# A nanobody against a DUF1904 domain-containing protein

The starting design was a nanobody that sat with its CDR2 and CDR3 loops against a mostly helical surface of the target, a DUF1904 domain-containing protein from unclassified Gammaproteobacteria. All structures and binding outcomes here were computed, and none was measured in an experiment.

Target sequence: MSKFIATIQQGHNADDLREHLAKGLQNIAIESFGKEAANSEVKWKVIPKSFAWTAGKPSRTSALICVVPEDLEFETRAKFMAQINDYWVGQTGANPNELLIFTLNNGY

Starting nanobody: QVQLVESGGGLVQAEGSLRLSCLVSGDIGNNYAMGWYRQAPGKQREFVARIFYNDETDYADSVRGRFTISKDNSKKTLYLQMGSLQPEDTAVYYCRLLYGDSYWGQGTQVTVSS

A model of the two together, with the target as the first chain:
Amino acid sequence: MSKFIATIQQGHNADDLREHLAKGLQNIAIESFGKEAANSEVKWKVIPKSFAWTAGKPSRTSALICVVPEDLEFETRAKFMAQINDYWVGQTGANPNELLIFTLNNGY
Amino acid sequence: QVQLVESGGGLVQAEGSLRLSCLVSGDIGNNYAMGWYRQAPGKQREFVARIFYNDETDYADSVRGRFTISKDNSKKTLYLQMGSLQPEDTAVYYCRLLYGDSYWGQGTQVTVSS
């Protein structure tokens, strides 16, 4: 059961870094939600270039969907999302304006 | 425009040492990663070492313990200290920058004689 879904376009730097990124994302989840998050995994979806659009035209946008515990307080959720963003951007060199992060509750 | 220029390659005897440098020119921010790759004649380009924005490093198994990657953010320079060199380390070494896209240098030849 995946805790992260990472959708990236062909040629994205993250594609060369999958194992490394997955471990880092797992560590952030453990820090945020405890040892039960240790079984987090990342499901990777690689789509062709230009198959993502932003503001009505092709873009280089990637998306991270993170499944989080129910009933998180706003501050805990925001801190987790900020940590995910800073980690991903810092490790891949991605432009932060080309990364979308979503959190979903476990029941979705 | 971002450009990478490798230097420091050359001929060295087996068990010798060599230090490669990669200068990044152009305007880049602070959130980037860099790495070294190599390509021997007739072979595919392979990963050697990488360093992330937080100075975390990763190495190919074939070079772990012999090579050390480092960077100097103030000089926009990436280094590869290569020790205990063997003839199988002979290759063109390429610098890579992960900053938005990937950027590649034109390579520097390293030749290790027996």
């Amino acid at each position: 059961m995946s805790k992260f879904i990472a959708t990236i376009q062909q040629g994205h730097n993250a594609d060369d870094l999958r194992e490394h990124l997955a471990k880092g994302l797992q560590n952030i989840a453990i820090e945020s939600f405890g040892k039960e998050a240790a079984n987090s995994e990342v499901k990777w979806k690689v789509i062709p270039k230009s198959f993502a659009w932003t503001a009505g035209k092709p873009s280089r946008t990637s998306a991270l969907i993170c499944v989080v515990p129910e009933d998180l307080e706003f501050e805990t959720r925001a801190k987790f999302m900020a940590q995910i963003n800073d980690y991903w951007v810092g490790q891949t060199g991605a432009n932060p304006n080309e990364l979308l992060i979503f959190t979903l509750n476990n029941g979705y | 425009q971002v450009q990478l220029v490798e230097s420091g390659g050359g001929l060295v005897q087996a068990e010798g040492s060599l230090r490669l440098s990669c200068l990044v020119s152009g305007d880049i921010g602070n959130n980037y990663a860099m790495g070294w790759y190599r390509q021997a004649p007739g072979k595919q380009r392979e990963f050697v070492a990488r360093i992330f924005y937080n100075d975390e490093t990763d190495y190919a198994d074939s070079v772990r313990g012999r090579f050390t990657i480092s960077k100097d953010n103030s000089k926009k320079t990436l280094y590869l200290q290569m020790g205990s060199l063997q003839p199988e380390d002979t290759a063109v070494y390429y610098c890579r920058l992960l900053y938005g896209d990937s950027y590649w240098g034109q390579g520097t030849q390293v030749t290790v004689s027996s």

Numbering runs sequentially along each chain, without an antibody scheme. In CDR2, Arg50, Phe52, Tyr53 and Glu56 together covered target Leu17, His20, Gly90 and Gln91, and Asn54 hydrogen-bonded to that glutamine. In CDR3, Arg96 and Asp101 formed salt bridges with target Asp16 and Arg60, respectively, while Leu98, Gly100 and Ser102 gathered around target Asn13.

Every swap was in the nanobody. Each mutant was built from and compared with the template, meaning the best design so far, initially the starting one.

## The CDR2 and CDR3 contact patches

For Tyr53→Thr + Tyr99→Asn, the prediction was that binding went down. Tyr53 had rested on target Gly90, while Tyr99 only grazed target Asn13 and Gly93. The mutant could not be placed reliably, so its new contacts were unknown. Small polar side chains may have covered this surface less well than the rings.

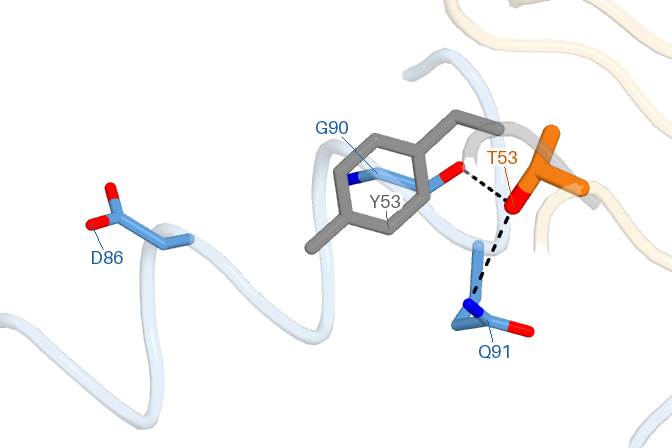
Tyr53→Thr near target Asp86, Gly90 and Gln91, with the old side chain gray, the new one orange and target residues blue. Only one of the repeated predictions is pictured each time, with dashes for its possible hydrogen bonds; only those that persist from model to model count as bonds in the text.

Arg96→Phe + Leu98→Tyr was a predicted loss for binding. Arg96 had paired with target Asp16 and Leu98 had lain against target Asn13, but no dependable arrangement emerged for their replacements. Phenylalanine cannot form a salt bridge, a plausible cost that could not be separated from the effect of the tyrosine.

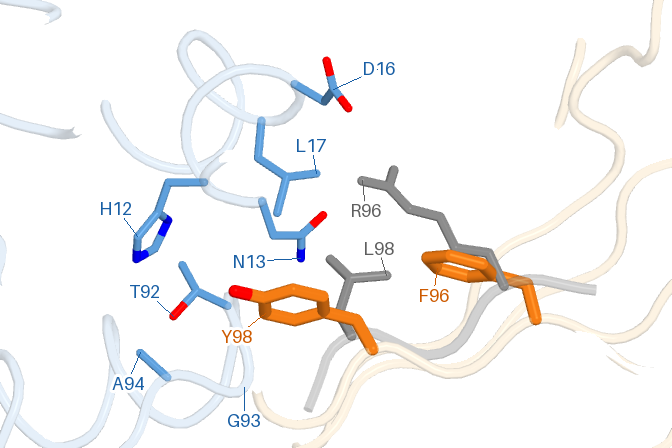
Arg96→Phe + Leu98→Tyr among target residues including Asn13, Asp16 and Leu17.

In this binder, Leu98→Asn reduced predicted binding. Leucine had packed against target Asn13, and with asparagine the nanobody's position became uncertain. This single swap suggested that the site valued nonpolar bulk, even beside a polar target residue.

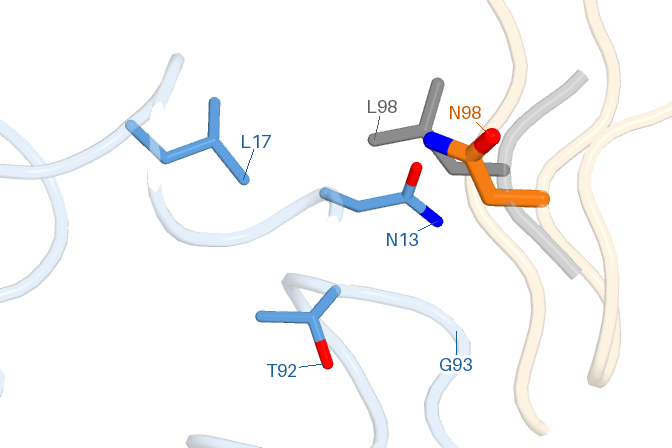
Leu98→Asn beside target Asn13, Leu17, Thr92 and Gly93.

Judged against the template, Phe52→Thr + Leu98→Ile conferred diminished binding in the model. Phe52 had spanned target Leu17, His20 and Gln91, a long reach for threonine. Isoleucine kept the nonpolar character of the residue facing target Asn13 but branched closer to the backbone. Either could have disturbed packing, and the modelled complex was too uncertain to tell.

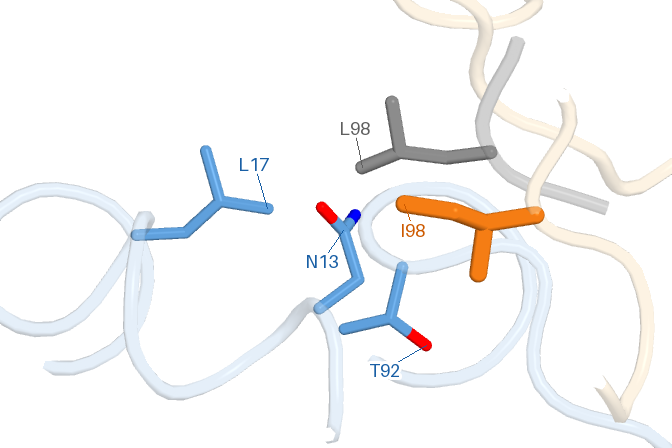
Leu98→Ile beside target Asn13, Leu17 and Thr92.

The computed call for Tyr32→Glu + Tyr53→Leu + Tyr99→His + Ser102→Ile was that binding fell. Tyr32 and Tyr99 had only brushed the target, whereas Tyr53 lay on its Gly90 and Ser102 hydrogen-bonded to its Asn13. Losing the serine hydroxyl may have mattered, but with four swaps and no trustworthy structure the cause stayed open.

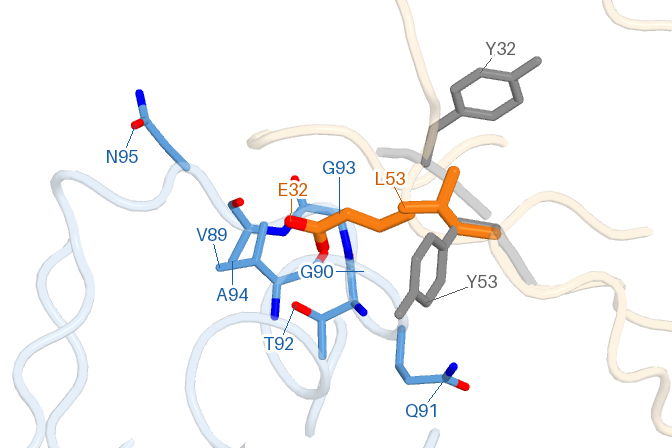
Tyr32→Glu + Tyr53→Leu, laid onto the template's pose, along target Val89 to Asn95.

Glu56→Ser + Arg96→Ser + Leu98→Ile + Gly100→Ala was a loss for modelled binding. The first three positions had met target His20, Asp16 and Asn13, respectively, and the Gly100 backbone had hydrogen-bonded to target Asn13, Arg60 and Gly93. The mutant found no clear seat. Removal of the Arg96 charge was one possible reason among several.

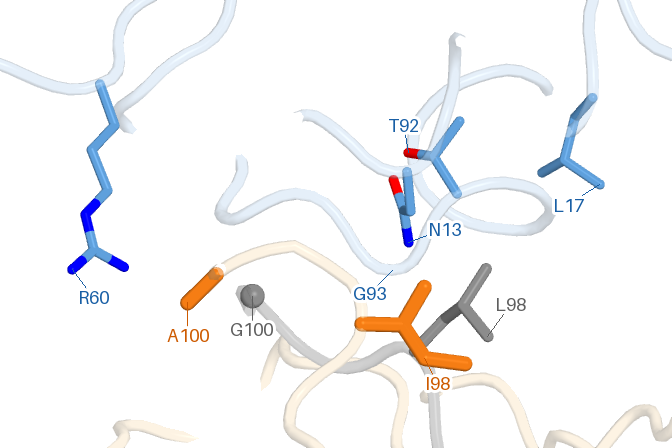
Leu98→Ile + Gly100→Ala with target Asn13, Leu17, Arg60, Thr92 and Gly93.

In this nanobody, Phe52→Tyr + Asn54→Asp lowered expected binding. One swap added a hydroxyl to the ring lying on target Leu17, His20 and Gln91. The other replaced an amide that hydrogen-bonded to target Gln91 with a charged group unable to donate such a bond. Without a reliable placement, this mutant alone could not show which mattered.

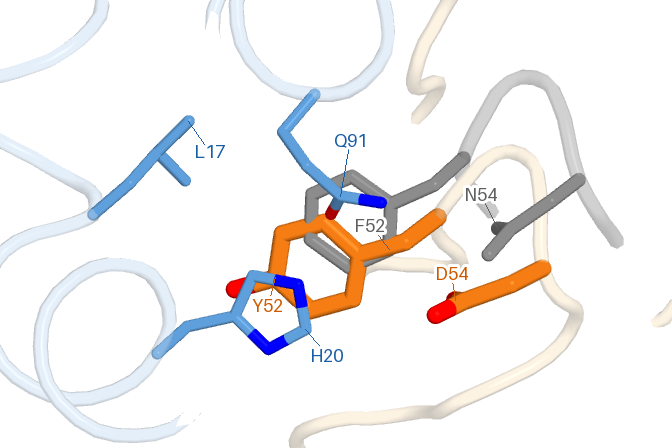
Phe52→Tyr + Asn54→Asp facing target Leu17, His20 and Gln91.

Compared with the template, Asp101→Ser gave weaker predicted binding. Aspartate had formed the salt bridge with target Arg60, and the serine mutant had no well-defined bound position. Since nothing else changed, the charge pair probably helped hold CDR3 to this target loop.

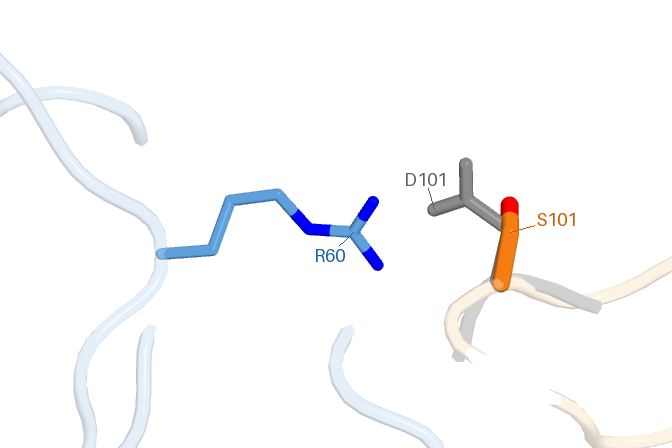
Asp101→Ser, laid onto the template's pose, opposite target Arg60.

For Arg96→His + Gly100→Ser, the call was a drop in predicted binding. Histidine is shorter than arginine and mostly neutral, so it was probably a poorer partner for target Asp16. Serine could in principle have kept the backbone hydrogen bonds of Gly100, but the complex was too poorly defined to check.

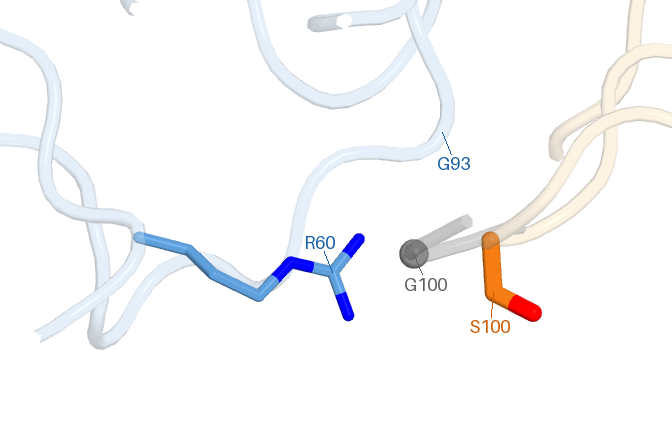
Gly100→Ser near target Arg60 and Gly93.

## The helical face around target Leu17 and His20

Tyr32→Asp + Phe52→Leu was a computed loss for binding. Tyr32 had skimmed target Gly90 and Gly93, while Phe52 lay across target Leu17, His20 and Gln91. Neither replacement could be located with confidence. Leucine is nonpolar but lacks a flat ring, which may have mattered, as may the new charge in CDR1.

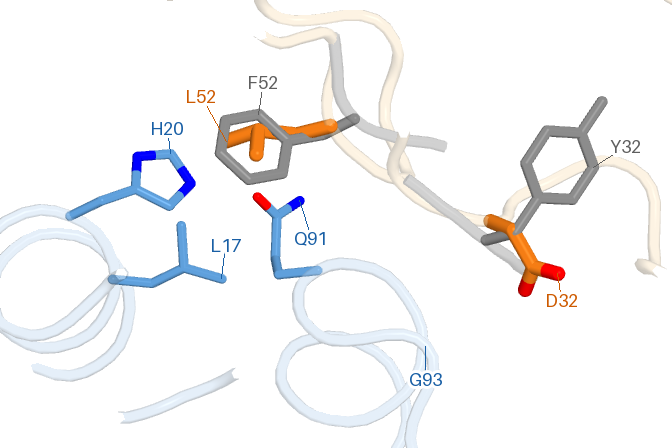
Tyr32→Asp + Phe52→Leu, laid onto the template's pose, with target Leu17, His20, Gln91 and Gly93.

In this binder, Phe52→Leu + Tyr53→Leu + Glu56→Thr + Leu98→Gln reduced modelled binding. The CDR2 swaps shrank side chains that had covered the target helices, and glutamine made the residue against target Asn13 polar. No convincing complex resulted. Poorer packing was a reasonable inference, though no single swap could be blamed.

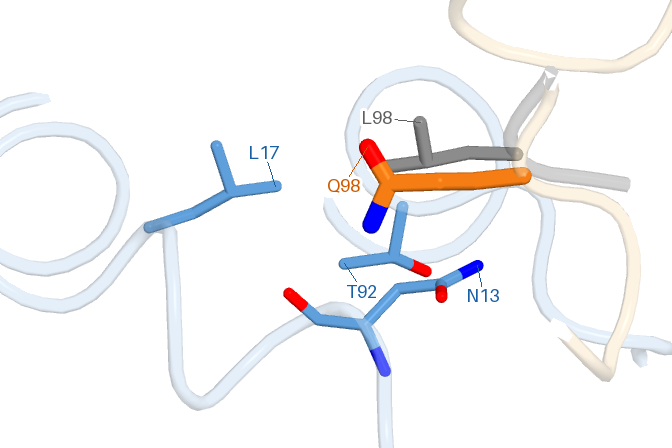
Leu98→Gln, laid onto the template's pose, near target Asn13, Leu17 and Thr92.

Judged against the template, still the starting design, Phe52→Tyr conferred improved predicted binding. Tyrosine kept the ring's contacts with target Leu17, His20 and Gln91. Nearby, binder Asn31 gained packing against target Gly90, and binder Tyr53 against target Gln91. The hydroxyl showed no hydrogen bond to the target, so the benefit may have come from altered seating. The result also implicated Asn54→Asp in the earlier pair's loss. This mutant became the template.

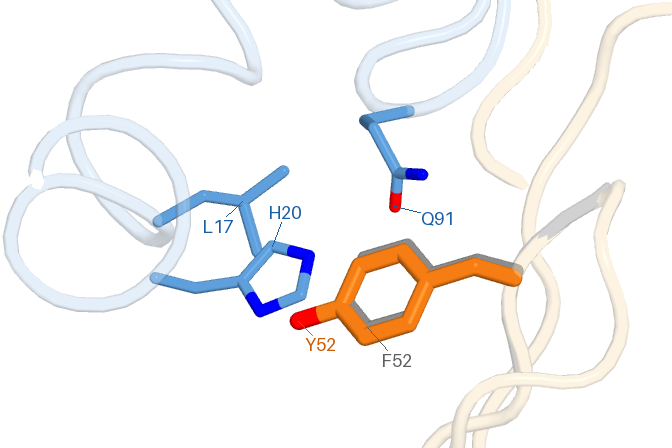
Phe52→Tyr against target Leu17, His20 and Gln91.

The prediction for Asn31→Glu + Tyr52→Leu + Leu98→Asp + Ser102→Ala was that binding fell sharply. In the template, Asn31 touched target Val89 and Gly90, and Leu98 touched target Asn13 and Leu17. The mutant put negative charges at both sites and removed the Tyr52 ring and the Ser102 hydroxyl. It had no credible bound arrangement, and any of these changes could have contributed.

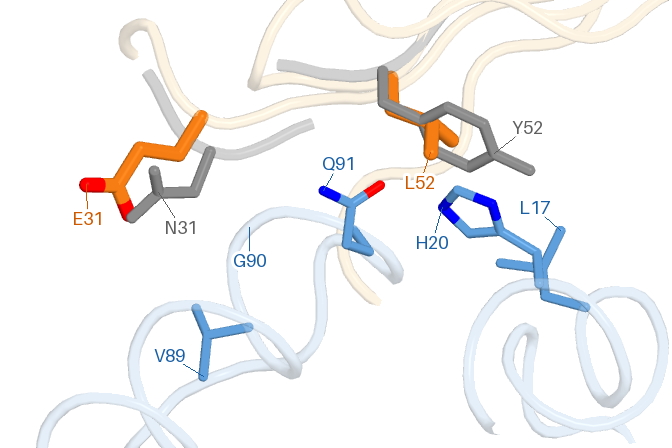
Asn31→Glu + Tyr52→Leu, laid onto the template's pose, with target Leu17, His20 and Val89 to Gln91.

Asp58→Lys was a large loss for predicted binding. Aspartate had made only glancing contact with target His20, yet reversing its charge left the nanobody's placement unresolved. The contacts did not explain so large an effect, and the template stayed unchanged.

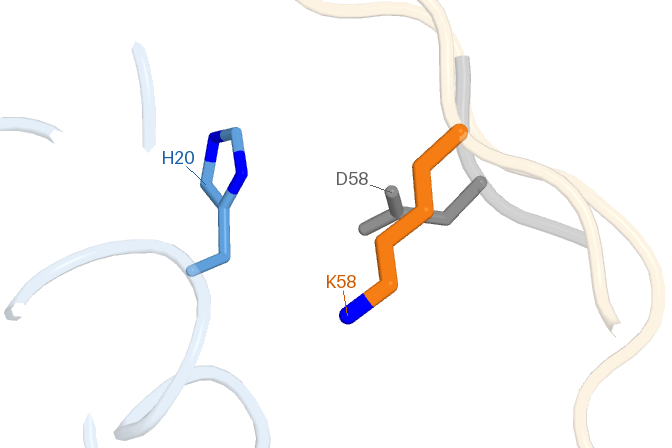
Asp58→Lys near target His20.

## CDR3 and the target loop at Gly93

In this binder, Leu98→Phe + Gly100→Arg boosted predicted binding. Phe98 lay against target Asn13 and Leu17 as leucine had, offering a broader nonpolar face. Arg100 preserved the backbone hydrogen bonds to target Asn13 and Gly93, added bonds to the backbone of target Gly93 and Ala94, and leaned on target Asn95. Arginine's long side chain and hydrogen-bond donors suit exposed loop carbonyls.

Elsewhere, binder Tyr32 settled on target Gly93 and binder Arg96 bonded to target Asn13, while binder Asn31 left target Gly90. Neither swap was tested alone, and both entered the template.

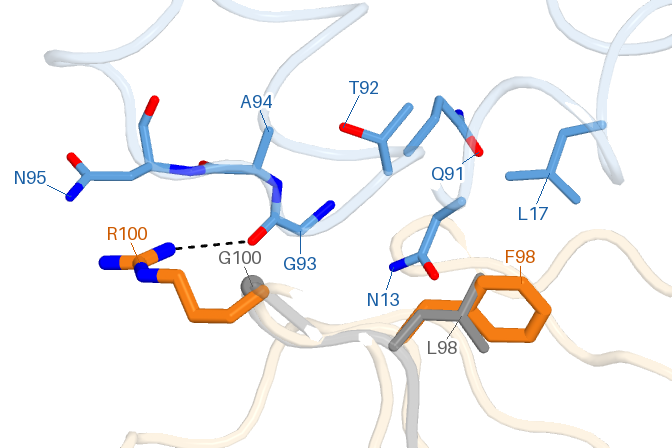
Leu98→Phe + Gly100→Arg with target Asn13, Leu17 and Gln91 to Asn95.

## Around target Gln91 and the edges of CDR2

Relative to that template, Arg50→Asn + Tyr53→Ile conferred stronger computed binding. Arg50 had rested on target Leu17, whereas asparagine scarcely reached target Asp16 and Leu17. Ile53 kept the packing against target Gly90 and Gln91, so that contact did not require a ring. Binder Arg96 gained packing against target Asp16, and binder Tyr52 lost its contact with target Gln91. Removing a nearby positive charge may have helped Arg96 settle, but the swaps were not separated. Both were carried forward.

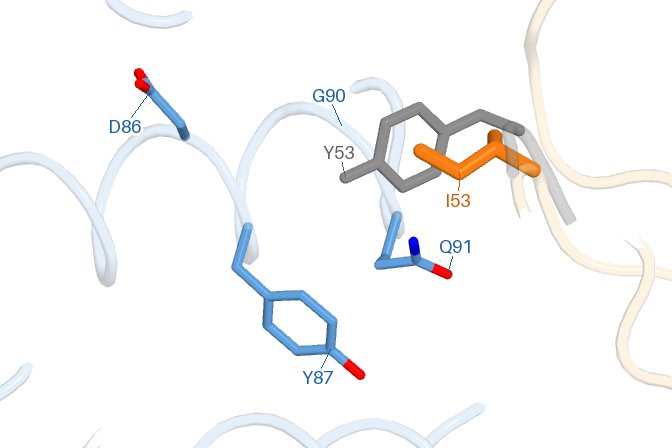
Tyr53→Ile beside target Asp86, Tyr87, Gly90 and Gln91.

For Ala33→Val + Asn54→Asp + Asp55→Gly + Asp58→Lys, the computed call was that binding went up. The larger Val33 packed against target Gln91, which alanine had hardly reached, and Lys58 traded a faint contact with target His20 for a salt bridge to target Glu19. Positions 54 and 55 had no persistent target contact before or after. Binder Tyr32 and Ile53 lost their packing against target Gly93 and Gly90, respectively.

All four swaps were kept, with the credit undivided. Asn54→Asp and Asp58→Lys had both been unfavorable earlier, so their effects apparently depended on the surrounding sequence. By this stage, for instance, Asn54 had no hydrogen bond to the target left to lose.

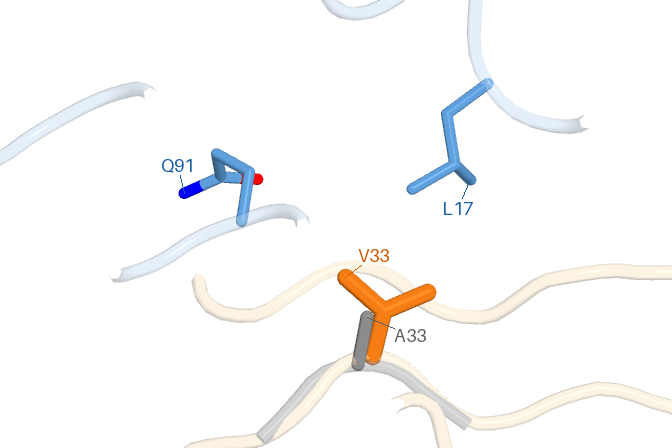
Ala33→Val near target Leu17 and Gln91.

## The interface as a whole

That last mutant was the best design, with a confidently modelled interface and far better predicted binding than the start. It carried Ala33→Val + Arg50→Asn + Phe52→Tyr + Tyr53→Ile + Asn54→Asp + Asp55→Gly + Asp58→Lys + Leu98→Phe + Gly100→Arg.

Final nanobody: QVQLVESGGGLVQAEGSLRLSCLVSGDIGNNYVMGWYRQAPGKQREFVANIYIDGETKYADSVRGRFTISKDNSKKTLYLQMGSLQPEDTAVYYCRLFYRDSYWGQGTQVTVSS

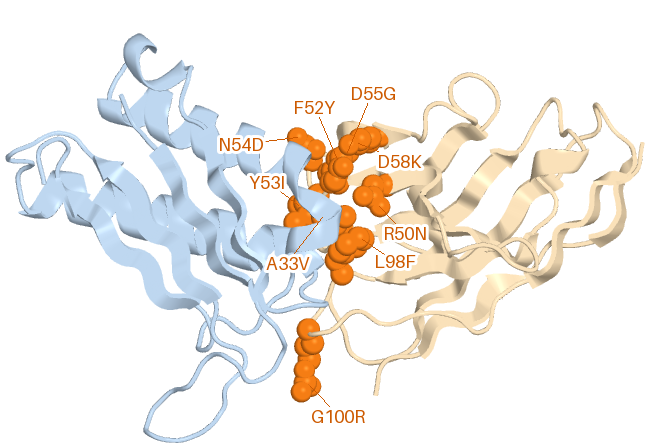
The whole final complex, with the target pale blue, the binder pale orange and side chains that differ from the start as orange spheres.

The predictions favored aromatic and nonpolar packing against the target helices: binder Tyr52 on His20, binder Phe98 on Asn13 and Leu17, and the branched binder residues Val33 and Ile53 on Gln91. Complementary charges accompanied this packing, with binder Arg96, Asp101, Glu56 and Lys58 meeting target Asp16, Arg60, Lys23 and Glu19, respectively. Target Asn13 was a hydrogen-bonding hub for binder Arg96, Ser102 and the backbone of Arg100, which also held target Gly93.

The clearest changes to avoid, according to the predictions, were a small polar residue at binder position 98 and loss of the acid at 101. Mutants lacking the ring at 52, the arginine at 96 or the hydroxyl at 102 also fared worse, though always alongside other swaps. Charge changes at 54 and 58 called for caution, since they appeared in a favored design only when neighboring positions had changed too.